Sequence variants of a minibinder against the transcriptional regulator MraZ

The target is the transcriptional regulator MraZ from Spirochaetota.

Target sequence: MVTGEFYITLDDKGRLLIPARLRHALSGDALYVTRGLETCLWLMLPKDFEQLKDTIINGPHSMFDRRLRILQRRMIAPAQLCEFDKAGRINIPPSLRESVKLLLKEESVLLGAGNYLELWNKEAYEAYLEESMDEFLDAAQSLSNLGREEE

Starting binder sequence: SEEERARRRKELREEIRKDDKERREVNRRKQQAIDAKEAAGGNSEELSRKIDRLQRKKDALEAKIAEALQQLAALS

Predicted starting complex, target first:
């Protein structure tokens, strides 16, 4: 289980130092890096990536479902296994980094999203939060109403 | 009144939007101070005090947002 919002900088070679707290929580030697559902990257332990892959590729009728094939091409096909180096860095592949406009030597945002990490261009993350604020507030109100019903 | 509740909801939503933006900036500055303290060997009292101040400001903003969300829910 990983949580947190971290502002981190990719170095001039596209390497990302994963915060020590997150590295301990992940307890792995490598992460799959791929496209997320938003304009961000997902970083996942191999076991979690295998679950994602099973859901998208190995489900019944997945070859015939256009939406699952779109997810396969966008999330499974471009995925790359990236090993931690001795310092705890992973190298974000250029094709994936560029696909979400991650900038070298500038701040990016790394989110702990439970069983995976999200890596965002900082400006894109902030724009996403601004654009989704009304949906967030509507969702928060709906959950509060459900909580009151349970009292 | 319905008009008064609508005006109040709009005010609360704007307050939350503003406070959340500030919370993110405070969190960024806190991380910068943490990184600077680590780069300096971890023994800077000045940076430790800055980190503590930023943490308290972050906590206060989170409490304001939580309170505003509760008020917003009460208007629904």

All structures and changes in binding described here are computed predictions, and none has been measured.

Step 1 applies Q31->H + S76->A to the starting binder, and predicted binding is greatly improved. On binder helix 1, Q31 only grazes target F6 and Y7, whereas histidine rests against both of these strand residues. At the binder's C-terminus, alanine settles against target Q141, which serine hardly reaches. Closer packing at either site could account for the gain. Both edits are kept, and this design becomes the reference, the running best against which edits are compared.

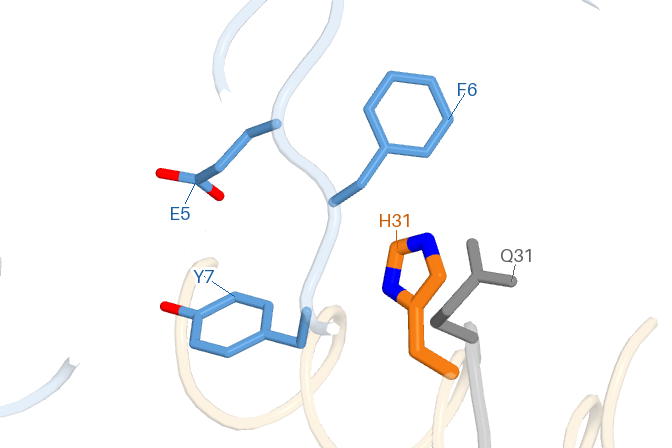
Binder edit Q31->H beside target E5, F6 and Y7, with the old side chain gray, the new one orange and target residues blue. Only one of the repeated predictions is pictured each time, with dashes for its possible hydrogen bonds; a bond that most other predictions lack is treated as absent in the text.

Step 2, R24->H + Q32->R, makes predicted binding much weaker. In the reference, binder R24 lies against target L129 and forms a salt bridge with target E130, while binder Q32 only brushes target E107. Histidine, shorter and mostly neutral, would probably lose that bridge, but the variant cannot be placed reliably on the target, so its contacts are unknown. The reference stands.

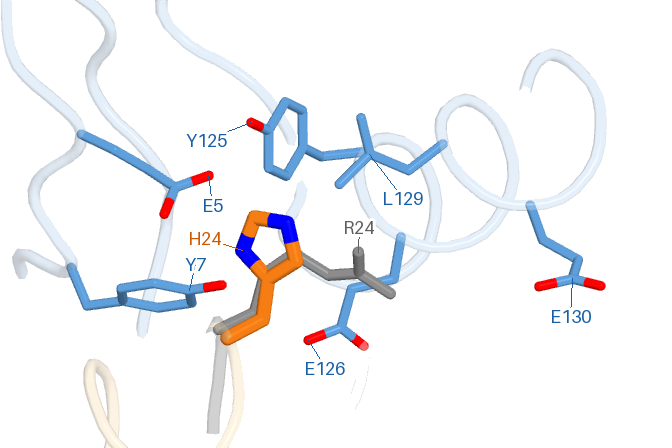
Binder edit R24->H with target residues including E126, L129 and E130.

In step 3, R23->L + A76->L is predicted to diminish binding sharply. Leucine cannot reproduce the salt bridge from binder R23 to target E5, and it needs more room than the terminal alanine beside target Q141. Either could matter, although no dependable model of the complex is available to tell. Neither edit is kept.

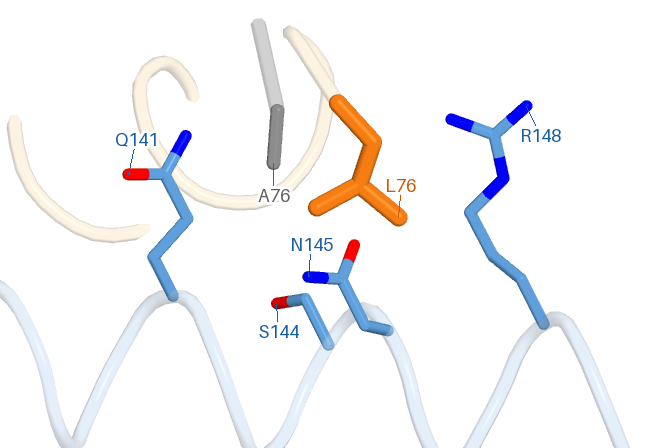
Binder edit A76->L near target Q141, S144, N145 and R148.

With I16->F + R28->Y + L69->W in step 4, predicted binding is greatly reduced. Binder F16 spreads over target M133, F136 and L137, binder Y28 replaces a salt bridge to target E107 with a hydrogen bond, and binder W69, on helix 2, leaves target F136 for A140, Q141 and S144. Despite some new polar contacts, the binder loses the salt bridges from R17 to target E130 and from R23 to target E5, along with the hydrogen bond from N27 to the target E5 backbone. The combined bulk may unseat helix 1, and the edits are dropped.

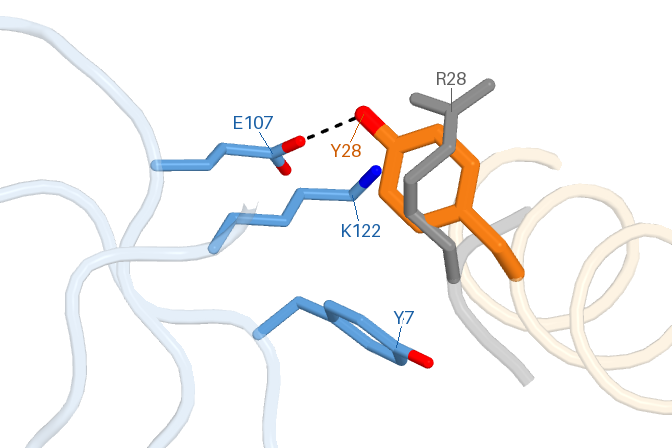
Binder edit R28->Y among target Y7, E107 and K122.

Step 5 introduces R23->Y + L75->K, and predicted binding is far weaker. Tyrosine gives up the salt bridge to target E5 and finds no lasting partner, while the lysine merely skims target R148. The binder shifts, so that its N27 loses hold of target E5 and Y7 and its D35 approaches the like-charged target E107. This suggests that binder R23 helps align helix 1 with the strand, though its effect is not isolated. The reference is retained.

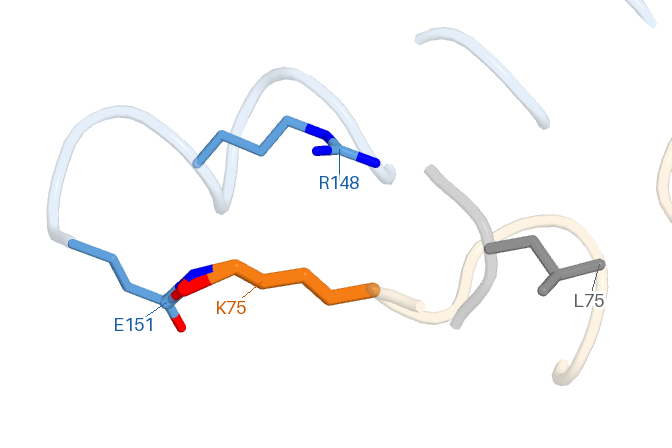
Binder edit L75->K near target R148 and E151, with the old binder superposed on the new pose.

After R49->K + K64->A + A73->Q in step 6, predicted binding is essentially unchanged. Binder positions 49 and 64, on helix 2, make no persistent contact with the target before or after, which probably explains their tolerance. Binder Q73 gains a backbone hydrogen bond with target S144, without evident benefit. The edits are not carried forward.

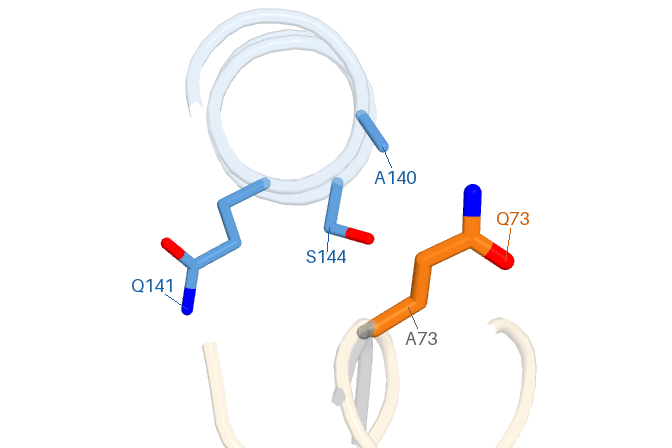
Binder edit A73->Q beside target A140, Q141 and S144.

Step 7, D20->E + K64->A, leaves predicted binding about the same. Aspartate and glutamate at binder position 20 carry the same charge and both lie against target M133, while binder position 64 stays out of contact. A backbone hydrogen bond between binder L72 and target Q141 disappears at no apparent net cost. The reference stays in place.

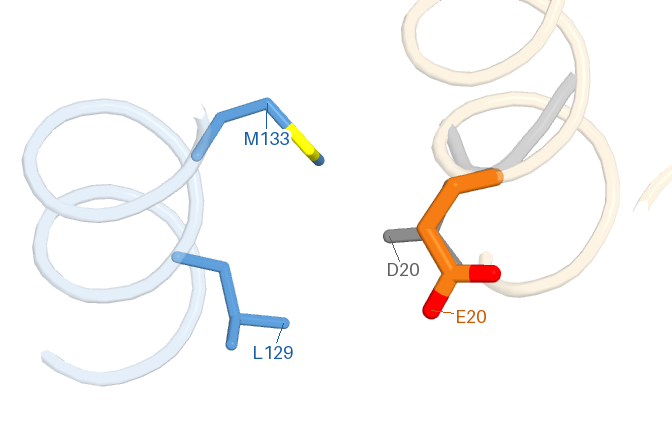
Binder edit D20->E with target L129 and M133.

Step 8 combines N27->K + H31->Q + A73->L and is predicted to diminish binding severely. In the reference, binder N27 hydrogen-bonds to both the backbone and side chain of target E5 and touches target Y7. Replacing it while undoing the histidine at binder position 31 may loosen the grip on the strand. Binder A73 has little contact to lose. The variant's placement is too uncertain to confirm this reading, and it is discarded.

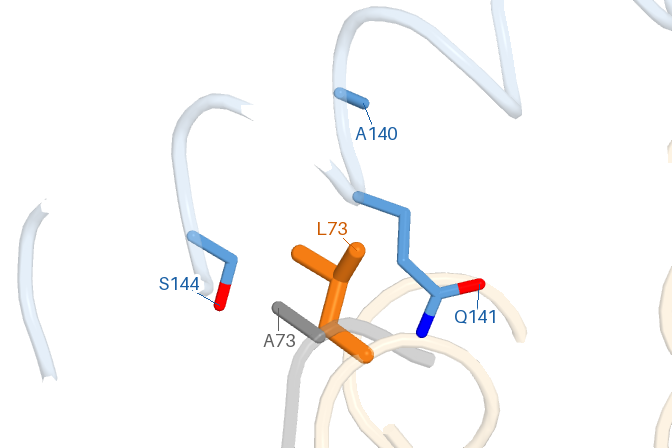
Binder edit A73->L with target A140, Q141 and S144.

In step 9, H31->Y + D35->R + L72->Y is predicted to boost binding. Binder D35 has no stable partner, but arginine there forms a salt bridge with target E107 and a hydrogen bond to the target Y7 backbone. Binder Y31 maintains the packing against target F6 and Y7, and binder Y72 stays on target L137, although the salt bridges from binder R13 to target D138 and binder R17 to target D134 lapse. A long, positive side chain near an acidic residue is a plausible source of the gain, but it is not tested alone. All three edits enter the new reference.

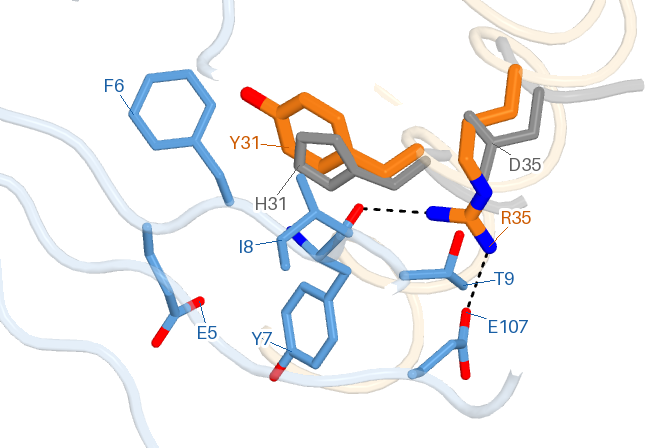
Binder edits H31->Y + D35->R alongside target E5 through T9 and E107.

Step 10 makes the edits N27->K + R28->L + L69->M, and predicted binding is reduced. Binder K27 retains the bond to the target E5 backbone and pairs with its charge, and binder M69 touches target F136 and L137. Binder L28 still lies on target Y7 but cannot form a salt bridge with target E107, and binder R35 also loses its bonds to both residues. Leaving target E107 without either arginine may outweigh the additions. The edits are set aside.

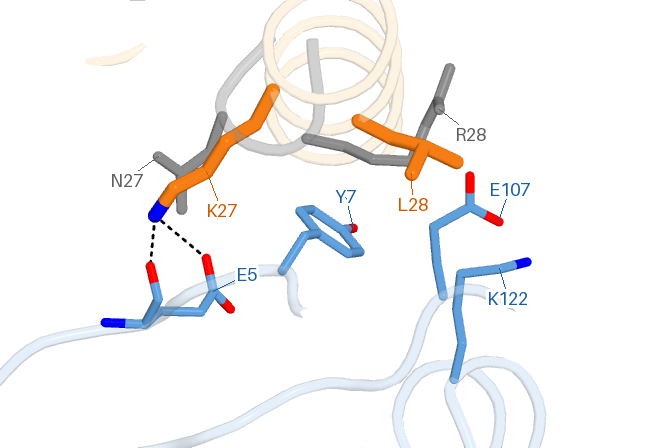
Binder edits N27->K + R28->L with target E5, Y7, E107 and K122.

For N27->I + R28->K + L69->M, in step 11, predicted binding is much weaker. Isoleucine touches target E5 and Y7, but its side chain cannot hydrogen-bond as asparagine does. Binder K28 preserves the positive charge, yet sits near the like-charged target K122 instead of pairing with target E107. Binder M69 remains on target F136 and is shared with step 10, so the larger loss points to the choices at positions 27 and 28. The reference holds.

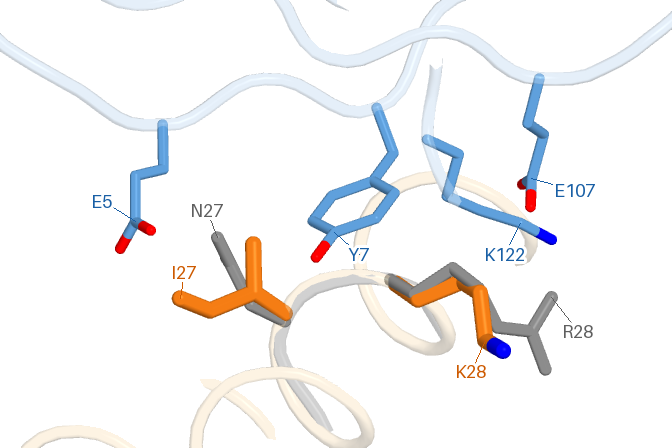
Binder edits N27->I + R28->K with target E5, Y7, E107 and K122.

Step 12 tests R28->F + Y72->W, with no appreciable change in predicted binding. Phenylalanine forfeits the salt bridge but lies against target Y7, E107 and K122. Tryptophan stays on target L137 and hydrogen-bonds to its backbone, and binder R24 regains a salt bridge with target E130. The charge at binder position 28 thus seems dispensable when other contacts compensate. Neither edit is adopted.

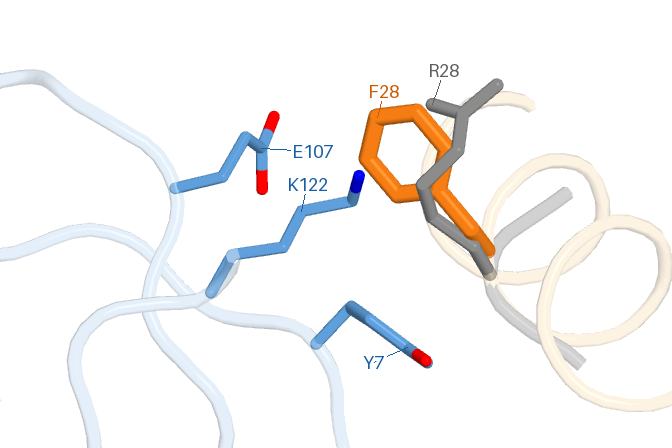
Binder edit R28->F among target Y7, E107 and K122.

With Y31->T + Y72->A + A73->S in step 13, predicted binding falls steeply. Threonine reaches target Y7 but not F6, alanine lets go of target L137, and serine only brushes target Q141 and S144. Binder N27 also slips off target Y7. Shrinking both tyrosines probably uncovers nonpolar surface on the target's strand and helix at once. The variant is rejected.

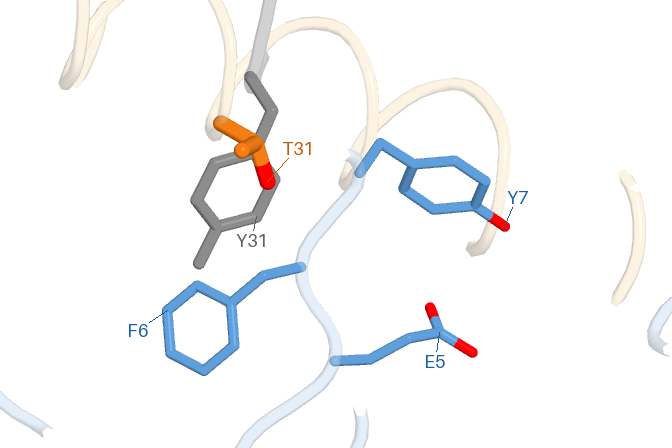
Binder edit Y31->T beside target E5, F6 and Y7.

Step 14, D20->E + Y31->H, leaves predicted binding effectively unchanged. Histidine covers target F6 and Y7 as tyrosine does, and binder position 20 goes from a marginal contact with target L129 to none that persists. Either ring appears to serve at position 31, which suggests that the gain in step 9 owes more to its other edits. The reference keeps D20 and Y31.

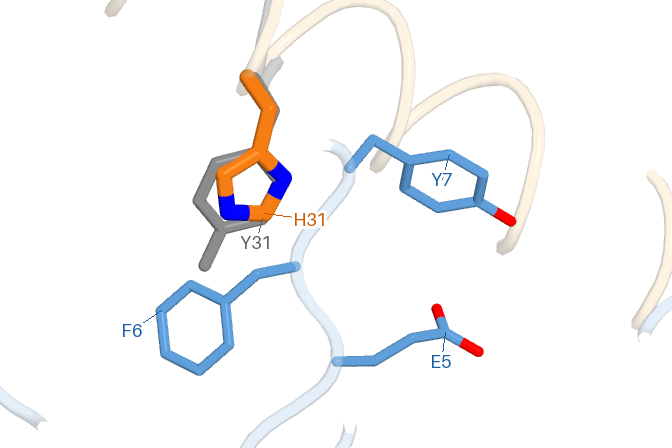
Binder edit Y31->H beside target E5, F6 and Y7.

In step 15, R24->A + R28->P + Y72->N greatly reduces predicted binding. Alanine scarcely reaches target L129, proline keeps target Y7 but loses E107, and asparagine withdraws from target L137. Proline is also likely to distort helix 1, since it lacks the backbone NH needed for helical hydrogen bonding. The binder's salt bridges to target E5 and E130 give way to others with target D134 and D138. These possible causes cannot be separated, and no edit is kept.

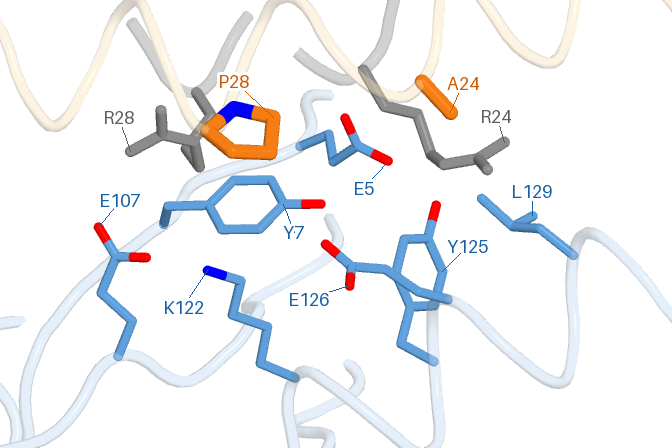
Binder edits R24->A + R28->P with target residues including Y7, E107 and L129.

Step 16 brings in R24->M + L69->F + A76->Y, and predicted binding is weaker. Methionine preserves the contact with target L129 but removes a positive charge near acidic target residues. Phenylalanine moves off target F136 toward L137 and A140, recalling the tryptophan in step 4, and tyrosine remains on target Q141. With so much packing retained, the contacts do not clearly explain the loss. The reference stands.

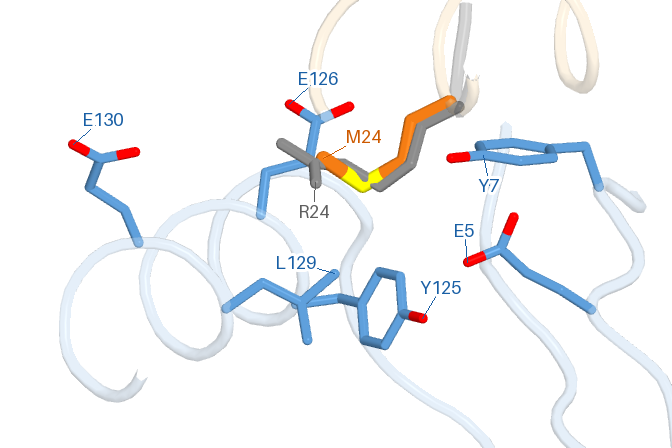
Binder edit R24->M with target residues including E126, L129 and E130.

Following Y31->Q + A73->L in step 17, predicted binding is comparable to that of the reference. Glutamine here touches target F6 and hydrogen-bonds to the backbone of target E5 and Y7, and leucine fits against target A140, Q141 and S144. These gains may offset the packing lost between binder N27 and target Y7 and between binder L69 and target F136. Binder Q31 and L73 also occur in step 8, which casts suspicion on N27->K there, although the backgrounds differ. The edits are not retained.

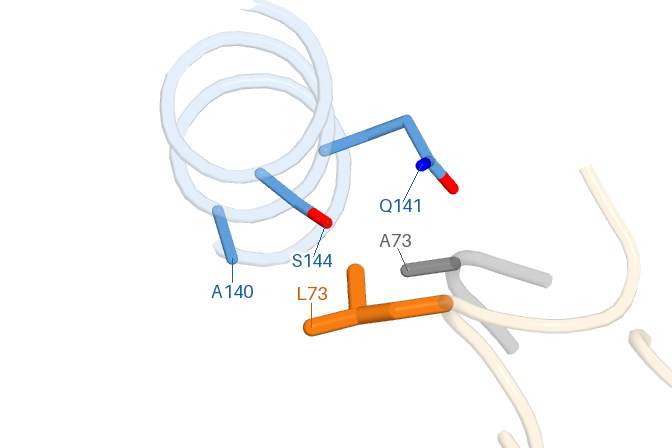
Binder edit A73->L near target A140, Q141 and S144.

Step 18, R24->F + R28->M + L69->E, is predicted to diminish binding drastically. It removes the binder arginines that meet target L129, Y7 and E107, and puts a carboxylate where leucine meets the nonpolar target F136. A more negative binder plausibly suits this acidic surface poorly, but no trustworthy arrangement of the complex emerges to show the new contacts. The edits are dropped.

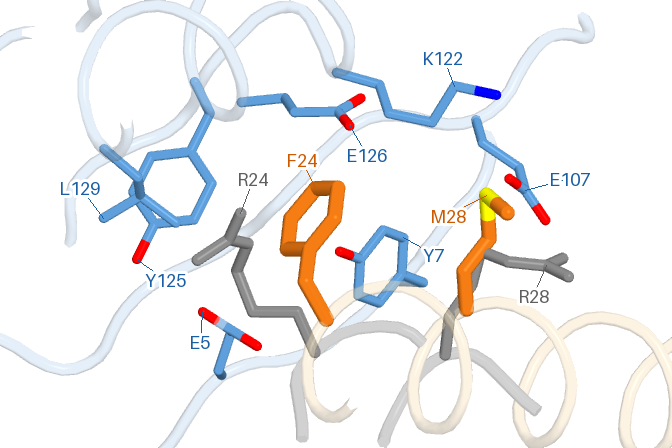
Binder edits R24->F + R28->M with target residues including Y7, E107, K122 and L129.

In step 19, R28->G + A73->S gives weaker predicted binding. Glycine has no side chain to cover target Y7 or pair with target E107, and it tends to destabilize helices. Serine keeps the backbone hydrogen bond with target Q141 but not alanine's packing. New contacts from binder I16 to target M133 and binder R24 to target E130 apparently do not make up the difference, and the reference is kept.

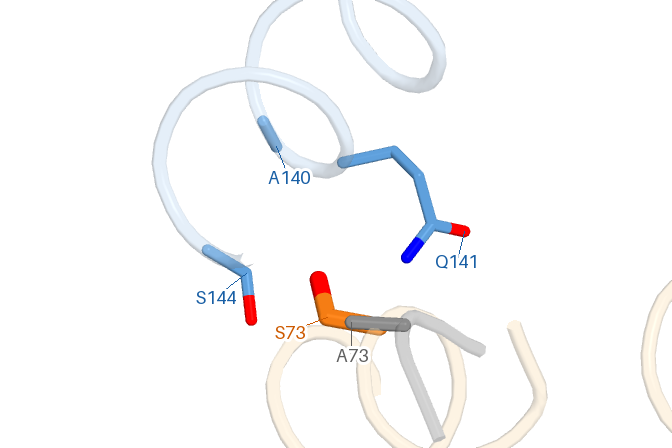
Binder edit A73->S beside target A140, Q141 and S144.

The best design overall is the one from step 9. It differs from the start by Q31->Y + D35->R + L72->Y + S76->A, and its predicted binding is much stronger, with a confidently modelled interface.

Final binder sequence: SEEERARRRKELREEIRKDDKERREVNRRKYQAIRAKEAAGGNSEELSRKIDRLQRKKDALEAKIAEALQQYAALA

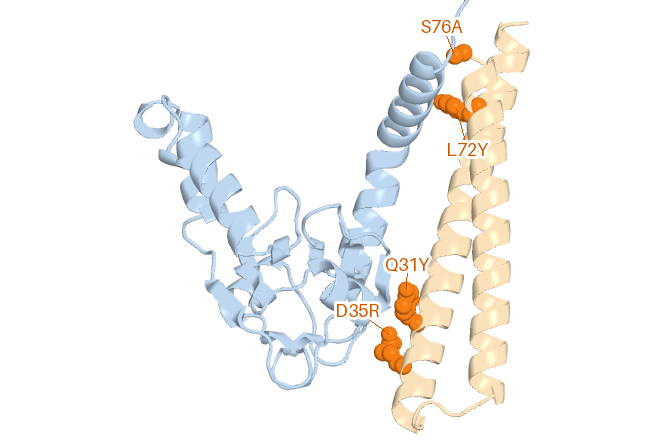
The whole final complex, with the target pale blue, the binder pale orange and side chains that differ from the start as orange spheres.

The predictions favor a binder that engages both the target strand around E5 to Y7 and the helical surface from L129 to Q141. Along the strand, they favor arginine at binder position 23 to pair with target E5, asparagine at 27 to hydrogen-bond to the same residue, and a side chain at 31 that reaches target F6. Tyrosine and histidine both serve there, as does glutamine in the variant that also carries R35, Y72 and L73. Arginines at binder positions 28 and 35 combine contact with target Y7 and a charge complementary to target E107, although phenylalanine at 28 is tolerated alongside W72.

On the helical surface, the favored binder uses R13, R17 and R24 to cover target L129, M133 and L137, with salt bridges to target E130 and D134. Binder helix 2 supplies leucine at 69 for target F136 and a large aromatic residue at 72 for target L137, while alanines at 73 and 76 suffice against target Q141. Binder positions 20, 49 and 64 tolerate the replacements tried. Because edits come in groups, the cautions are inferences: the predictions disfavor replacing binder R23, R24 or N27, placing glycine or proline at 28, shrinking 31 and 72 together, and putting an aromatic or acidic side chain at 69.